Researcher: An aspartate on one strand of our target, a NifU family protein from Archaea, meets the starting antibody Fv through both a salt bridge and a hydrogen bond.

The target is: MADIDRATILASVGPIQAVLDAHDGEVNVVSTEGGIISISLEGGCTGCSATPTTAMQIYYSLMKLEDVNDVIFLNGELPEYMRAFIDDKLKIEP

The starting design is: VH: EVQLQQSGAELVRAGSSVKMSCKASGYTFTKDIYNWVKQRPGQGLEWIGYIILNNGYTKYNEKFKGKTTLTVDKSSSTAYMQLRSLTSEDSAVYFCARYDRRLAAYILVYWGQGTTLTVSS VL: DIQMTQTTSSLSASLGDRVTISCRASQDISNNLNWYQQKPDGTVSLLIYYASNLHSGVPSRFSGSGSGTDYSLTISNLEQEDIATYFCQQFIKLPLTFGGGTKLEIK

The two are predicted to dock like this:
Amino acid sequence: MADIDRATILASVGPIQAVLDAHDGEVNVVSTEGGIISISLEGGCTGCSATPTTAMQIYYSLMKLEDVNDVIFLNGELPEYMRAFIDDKLKIEP
Amino acid sequence: EVQLQQSGAELVRAGSSVKMSCKASGYTFTKDIYNWVKQRPGQGLEWIGYIILNNGYTKYNEKFKGKTTLTVDKSSSTAYMQLRSLTSEDSAVYFCARYDRRLAAYILVYWGQGTTLTVSS
Amino acid sequence: DIQMTQTTSSLSASLGDRVTISCRASQDISNNLNWYQQKPDGTVSLLIYYASNLHSGVPSRFSGSGSGTDYSLTISNLEQEDIATYFCQQFIKLPLTFGGGTKLEIK
Repeated sequence: MADIDRATILASVGPIQAVLDAHDGEVNVVSTEGGIISISLEGGCTGCSATPTTAMQIYYSLMKLEDVNDVIFLNGELPEYMRAFIDDKLKIEP
Repeated sequence: EVQLQQSGAELVRAGSSVKMSCKASGYTFTKDIYNWVKQRPGQGLEWIGYIILNNGYTKYNEKFKGKTTLTVDKSSSTAYMQLRSLTSEDSAVYFCARYDRRLAAYILVYWGQGTTLTVSS
Repeated sequence: DIQMTQTTSSLSASLGDRVTISCRASQDISNNLNWYQQKPDGTVSLLIYYASNLHSGVPSRFSGSGSGTDYSLTISNLEQEDIATYFCQQFIKLPLTFGGGTKLEIK
């Protein structure tokens, strides 16, 4: 029940991956175990100013899924205030 | 104020089992994750595993698979850890720990006071 | 499993000193590292997350730095209340693993 299908995760980030493909960037889904999704943003756009916005989009897309318990950005790309903003929009209790 | 209240110290015989508890109060949420950590006297910390409050999903450190059973009571926000076939190597302080929803999972923000287990022969 | 090594198990320093505690991972953990403080009474609390972020309520004299496999916790202007054991912990993959701890004492 806690494990979410990897294909569902990949489908949810697909539109974001298409944008990153244009910049030689990549969304890597490293783990889905327990509904705790570990994401690595790699490639040409890593470390650029657009990375936090990309992390926000991924977080929003994945946290909408019922079986997702949390999303971890392995390089810390999602600032705490952006996480809080998305949580509020999704009505996720802090 | 967020608190994790763990059950009291235990003195048990080798070969038996023990079950200890960790009750959350204050800040709680349905997808919370309870981690368990072992600390032997004068030694470092070992992660035992976690259990997810919402659905009881467990992940164990392979070192503790077979030794440890994690369970949860969703209605009371209480996690339990049972240790079986106790030996002197199980004598330790056992902590429960939770993350803060505002941060990421596996960042252990809230820690219980620890439960001391002493295994006698 | 990722091994976390704190080569200094015990450290003595004077009040007001600057103290640096080192932590090394057996492989690149990409700043997925936390620091914890365990007071002599056994109480554990989070100090630093993601290698360098100061947790709310932690005094600004604590700071974290490092990258890749090598990380440090620095305490500037050491105070009596900083007597504790300090542990690093990686979270890039399971099992979560901790360093062996560095016990800090005041001379």

Modeller: That is Asp70, which pairs with VH Arg101 and bonds to the backbone of VH Ala105. Numbering is sequential along each chain, and residues without VH or VL belong to the target. All structures and changes in binding here are computed, not measured.

Researcher: What does VL N53R, in CDR-L2, do?

Modeller: The variant is expected to be a stronger binder and becomes the baseline. The asparagine has no lasting contact, whereas arginine lies against Gly76 and hydrogen-bonds to its backbone, probably thanks to its longer reach. VL Tyr50 also gains packing against Asn75.

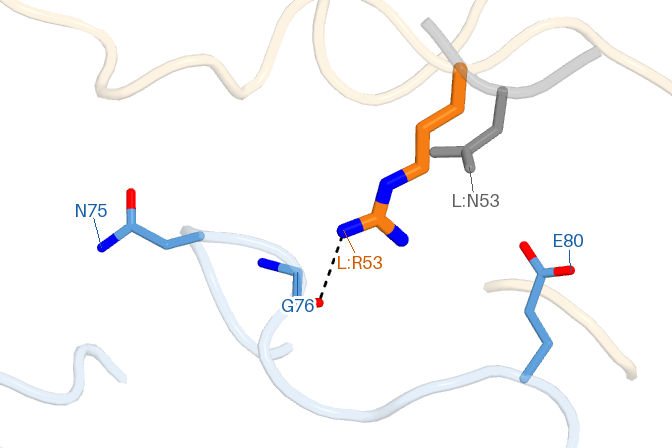
VL N53R near Asn75, Gly76 and Glu80, with the old side chain gray, the new one orange and target residues blue. Only one of the repeated predictions is pictured each time, with dashes for its possible hydrogen bonds; only those that persist from model to model count as bonds in the text.

Researcher: And VH Y106A, in CDR-H3?

Modeller: That is expected to be a much weaker binder. The tyrosine covers Ile36 and Ile72, two hydrophobic strand residues. With alanine there is no reliable pose, presumably because a methyl group cannot span that patch.

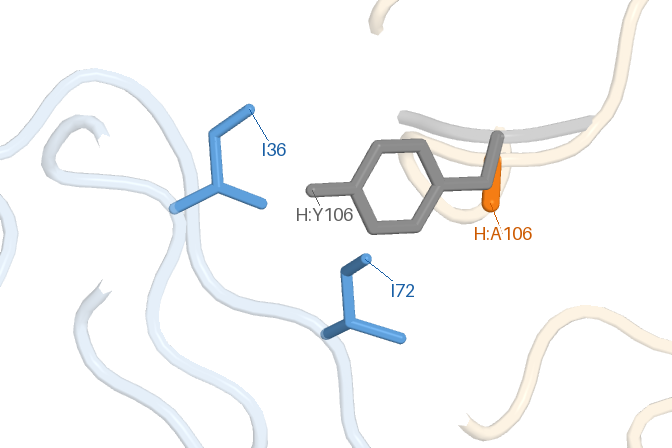
VH Y106A laid onto the earlier design's pose, beside Ile36 and Ile72.

Researcher: What about VH A105W, next door?

Modeller: Expect a much weaker binder. Alanine nestles against Ile36 and Asp70 while its backbone bonds to Asp70. The tryptophan variant cannot be placed with confidence, which suggests too little room for its rings.

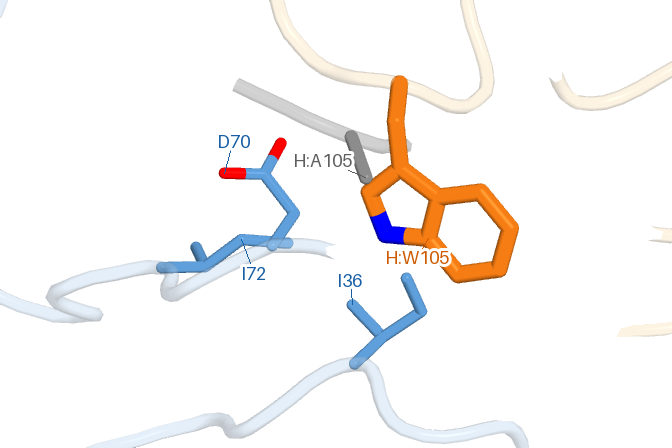
VH A105W with Ile36, Asp70 and Ile72.

Researcher: How does VH R101Y, in the same loop, fare?

Modeller: It is predicted to be a far weaker binder. Arginine forms salt bridges with Asp70 and Asp87, hydrogen-bonds to Tyr59 and rests on Pro94. Its backbone also bonds to Arg83, despite their like charges. Tyrosine yields no trustworthy pose, likely because a neutral ring cannot bridge two carboxylates.

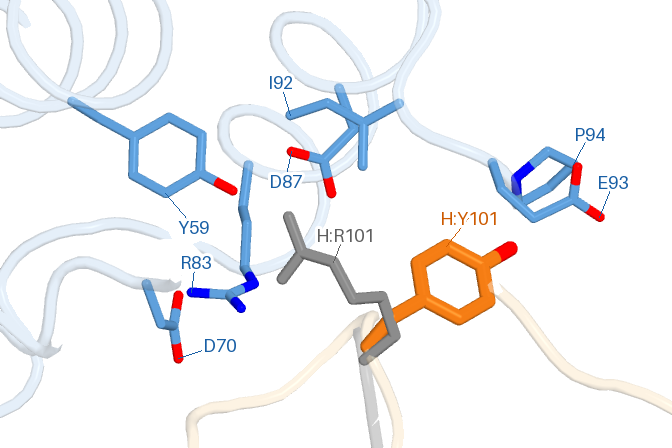
VH R101Y among Tyr59, Asp70, Arg83, Asp87 and Pro94.

Researcher: In CDR-H2, what comes of VH Y57H?

Modeller: A weaker binder is expected. The baseline's tyrosine rests on Gly34. Histidine keeps that contact and adds Ala2, but VL Tyr50 and VL Arg53 lose their packing against Asn75 and Gly76. The smaller, more polar ring may cover these loops less well.

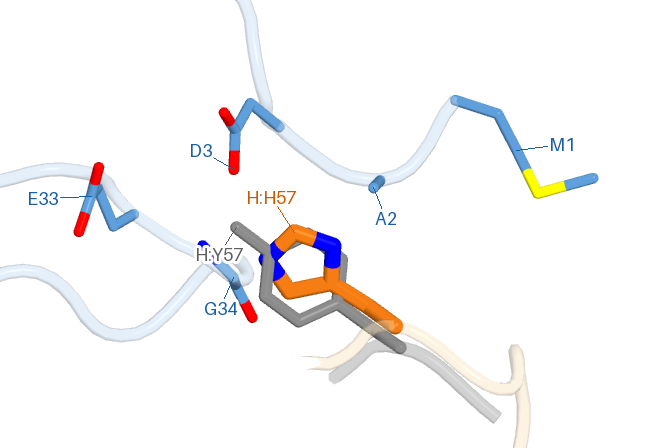
VH Y57H near Ala2, Asp3, Glu33 and Gly34.

Researcher: What happens with VH Y99S, in CDR-H3?

Modeller: The prediction is a much weaker binder. The tyrosine only grazes Asn69, Asp70 and Arg83, serine makes no persistent contact, and VL Arg53 stops packing against Gly76. Such light contacts hardly explain the drop, so the ring may support the loop's shape.

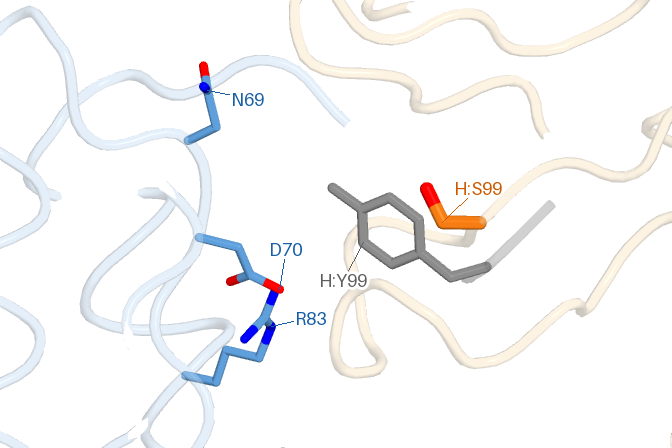
VH Y99S near Asn69, Asp70 and Arg83.

Researcher: And VH Y57W, back in CDR-H2?

Modeller: This one is expected to be a stronger binder, so it is the new baseline. Where tyrosine lies on Gly34, tryptophan spreads across Ala2, Asp3, Ile4, Gly34 and Asp67. VH Lys31 gains Met63 and Ile92, and VH Arg101 bonds to the Asn69 backbone. The same two VL packing contacts disappear as with histidine, so the broader ring seems the likely difference.

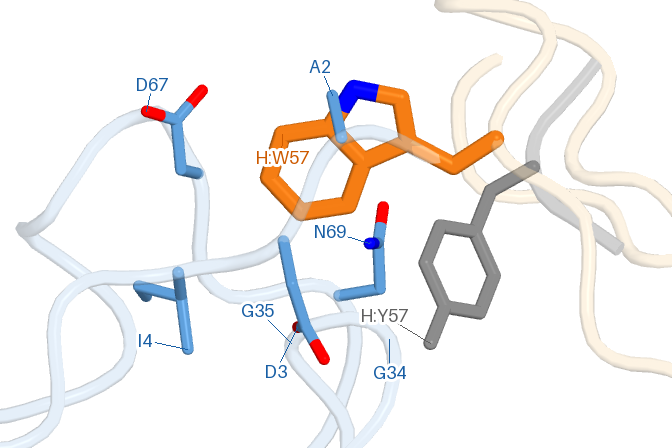
VH Y57W with Ala2, Asp3, Ile4, Gly34 and Asp67.

Researcher: How about VL R53D, in CDR-L2?

Modeller: It is expected to be a far weaker binder. Arginine's hydrogen bond to the Gly76 backbone goes, and aspartate finds no regular partner. VL Tyr49 also loses its packing against Glu80, and both VH Lys31 and VH Arg101 lose a contact. The short acidic side chain is probably repelled by Glu80.

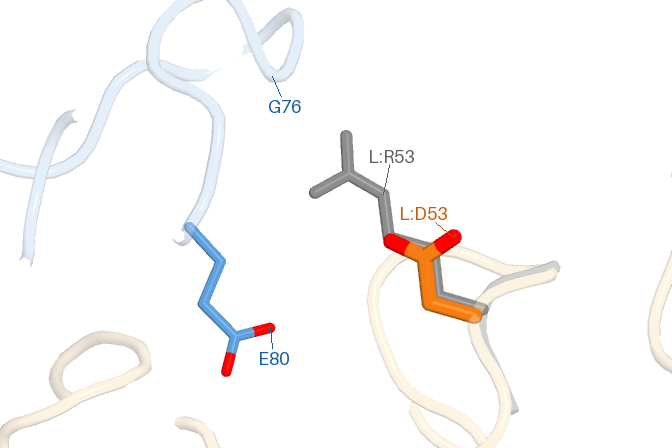
VL R53D beside Gly76 and Glu80.

Researcher: What does VH F29L do in CDR-H1?

Modeller: It should make a much weaker binder, by prediction. Both side chains merely brush Glu93 and Pro94. VH Ala104 and VH Ala105 gain Ile72, but VH Lys31 loses Met63 and Ile92, and VH Arg101 loses its bond to Asn69. Phenylalanine here commonly anchors CDR-H1 internally, so leucine may let the loop shift.

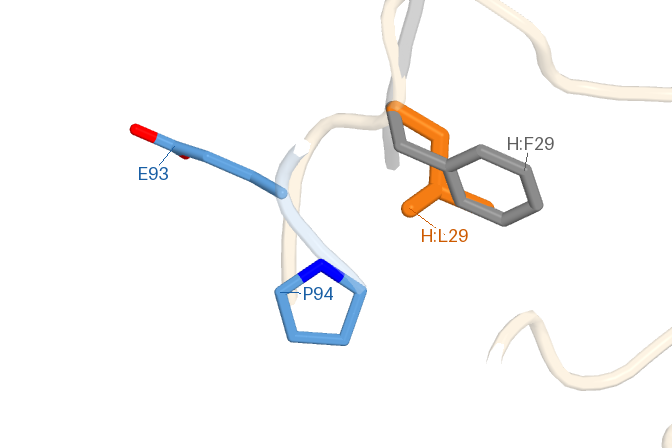
VH F29L near Glu93 and Pro94.

Researcher: And VH A105L, in CDR-H3?

Modeller: A much weaker binder is expected. Alanine's close fit against Ile36 and Asp70 gives way to no dependable pose. Leucine and tryptophan behave alike here, pointing to a space too tight for large side chains.

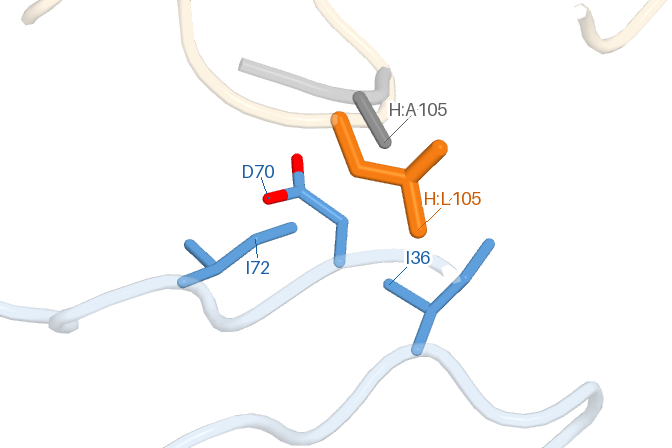
VH A105L laid onto the earlier design's pose, by Ile36, Asp70 and Ile72.

Researcher: What about its neighbour, with VH Y106R?

Modeller: That is expected to be a far weaker binder. Tyrosine touches both Ile36 and Ile72, while arginine keeps only Ile72. Taken with the alanine result, this suggests the patch needs a broad, largely nonpolar face, which length alone cannot supply.

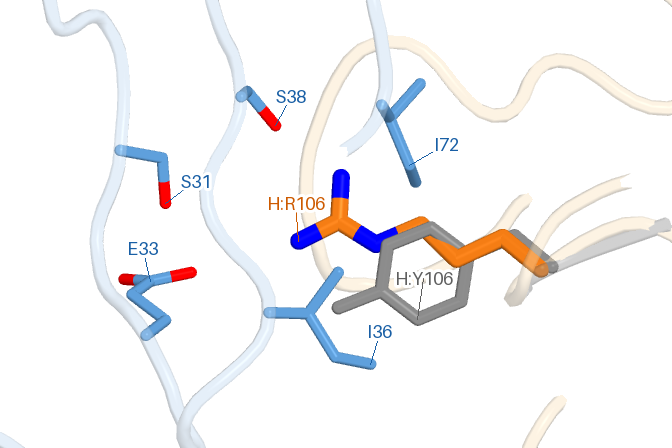
VH Y106R with Glu33, Ile36, Ser38 and Ile72.

Researcher: In CDR-L3, how does VL I92V fare?

Modeller: It is expected to be a stronger binder and takes over as baseline. Isoleucine packs against Leu74; valine gives that up, and its backbone bonds to Ser38. VL Ser30 now meets Leu74 and forms a backbone-to-backbone bond with Asn75, while VH Lys59 gains Gly34. VL Asn32 loses its bond to the Leu74 backbone. One less carbon may let the VL loops settle closer.

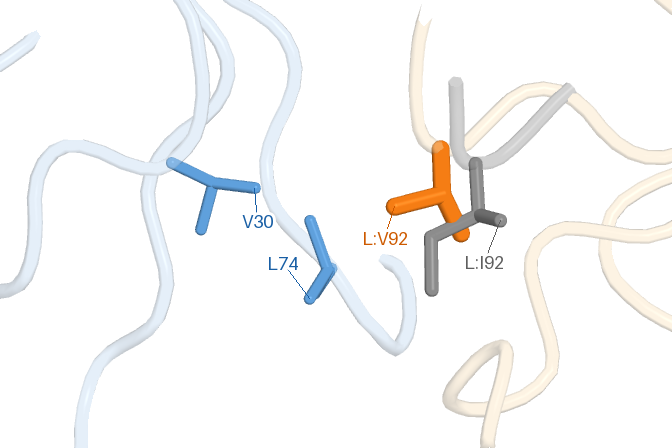
VL I92V near Val30 and Leu74.

Researcher: What follows from VL S30K, in CDR-L1?

Modeller: Expect a weaker binder. Lysine keeps the backbone bond with Asn75 and adds a hydrogen bond to Ser40 and a salt bridge with Glu42. However, serine's packing against Leu74 goes, as does the contact of VH Lys59 with Gly34. The new polar contacts may not repay the cost of shedding water and restraining a flexible side chain.

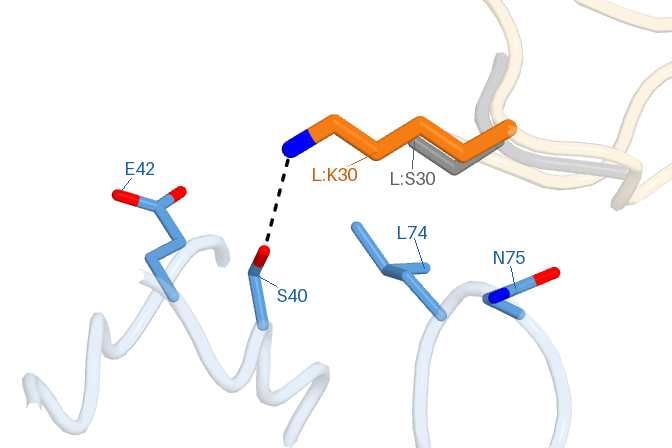
VL S30K with Ser40, Glu42, Leu74 and Asn75.

Researcher: And VH F29S, in CDR-H1?

Modeller: The variant is predicted to be a much weaker binder. Serine, like phenylalanine, only skims Glu93 and Pro94. VH Tyr27 gains a bond to the Pro94 backbone and VH Leu103 gains Glu80, but VH Trp57 loses Ile4. As with leucine, lost internal support seems a likelier cause than direct contact.

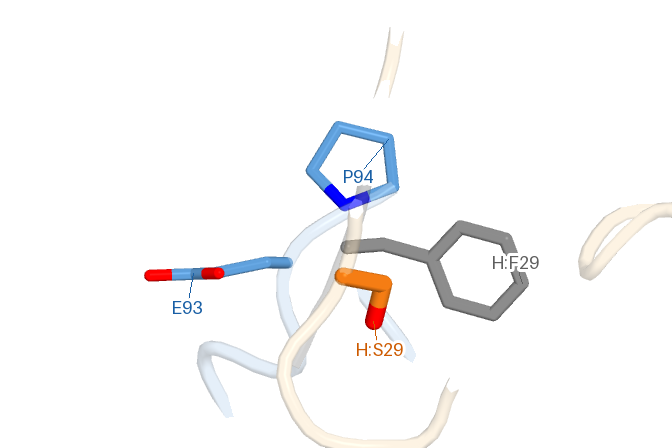
VH F29S near Glu93 and Pro94.

Researcher: What does VH N54K bring to CDR-H2?

Modeller: A far weaker binder is the expectation. Asparagine has no consistent contact, and lysine adds a bond to the Glu66 backbone. VH Tyr27, VH Leu103 and VL Asn32 gain contacts too, but VH Lys31 loses Met63 and Ile92, and VH Lys59 loses Gly34. These exchanges do not clearly account for so large a drop.

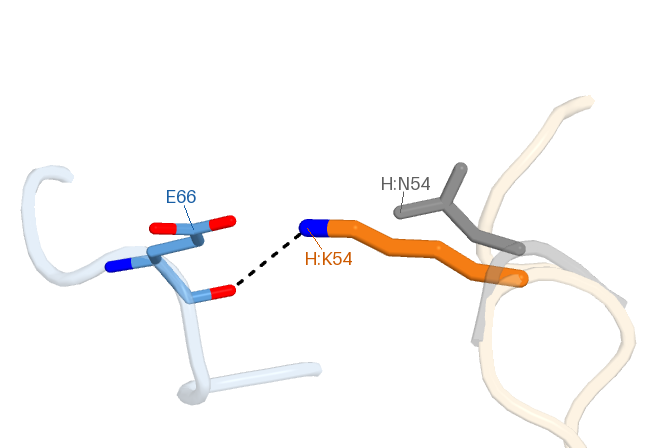
VH N54K beside Glu66.

Researcher: How does VH A104G, in CDR-H3, turn out?

Modeller: It is expected to be a weaker binder. Either residue has only slight contact with Asp70, Ile72 and Arg83. VH Leu103 loses its backbone bond to Arg83 while gaining Glu80, and contacts elsewhere reshuffle. Glycine's flexibility may loosen a loop whose backbone itself engages the target.

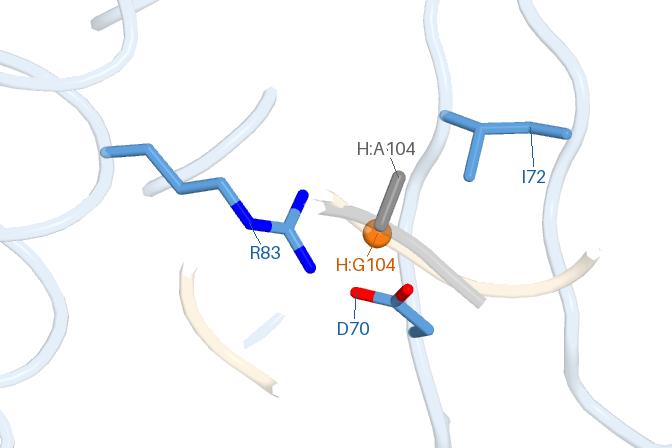
VH A104G near Asp70, Ile72 and Arg83.

Researcher: Which design is best overall?

Modeller: The one carrying VH Y57W + VL N53R + VL I92V. It is expected to be a much stronger binder than the start, and its predicted interface is confident.

Its sequence is: VH: EVQLQQSGAELVRAGSSVKMSCKASGYTFTKDIYNWVKQRPGQGLEWIGYIILNNGWTKYNEKFKGKTTLTVDKSSSTAYMQLRSLTSEDSAVYFCARYDRRLAAYILVYWGQGTTLTVSS VL: DIQMTQTTSSLSASLGDRVTISCRASQDISNNLNWYQQKPDGTVSLLIYYASRLHSGVPSRFSGSGSGTDYSLTISNLEQEDIATYFCQQFVKLPLTFGGGTKLEIK

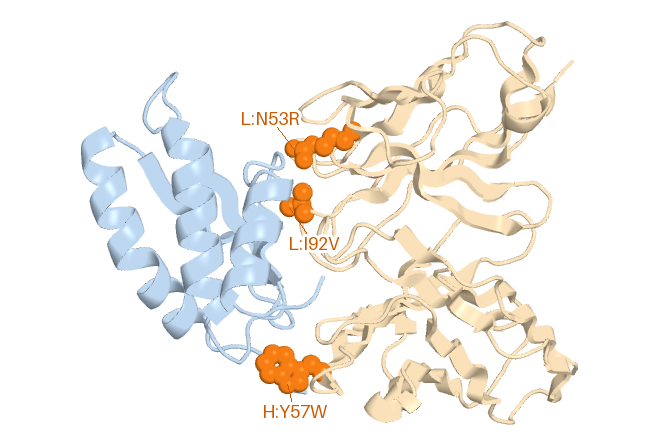
The final complex, with the target pale blue, the binder pale orange and side chains that differ from the start as orange spheres.

Researcher: So what does this target want from a binder?

Modeller: The predictions favor a closely fitted CDR-H3: arginine at VH 101 for Asp70 and Asp87, a small residue at VH 105, and an aromatic ring at VH 106 over Ile36 and Ile72. Around it, they favor a broad tryptophan at VH 57 against the N-terminus and Gly34, and arginine at VL 53, which in the final design bonds to Gly76 and pairs with Glu80. Compact valine at VL 92 and serine at VL 30 suit the region around Ser38, Leu74 and Asn75.

They also favor keeping VH Phe29, VH Tyr99 and VH Ala104, which probably shape the loops despite little contact. Avoid bulk at VH 105, negative charge at VL 53, and lysine at VL 30 or VH 54, where extra polar contacts come with weaker predicted binding.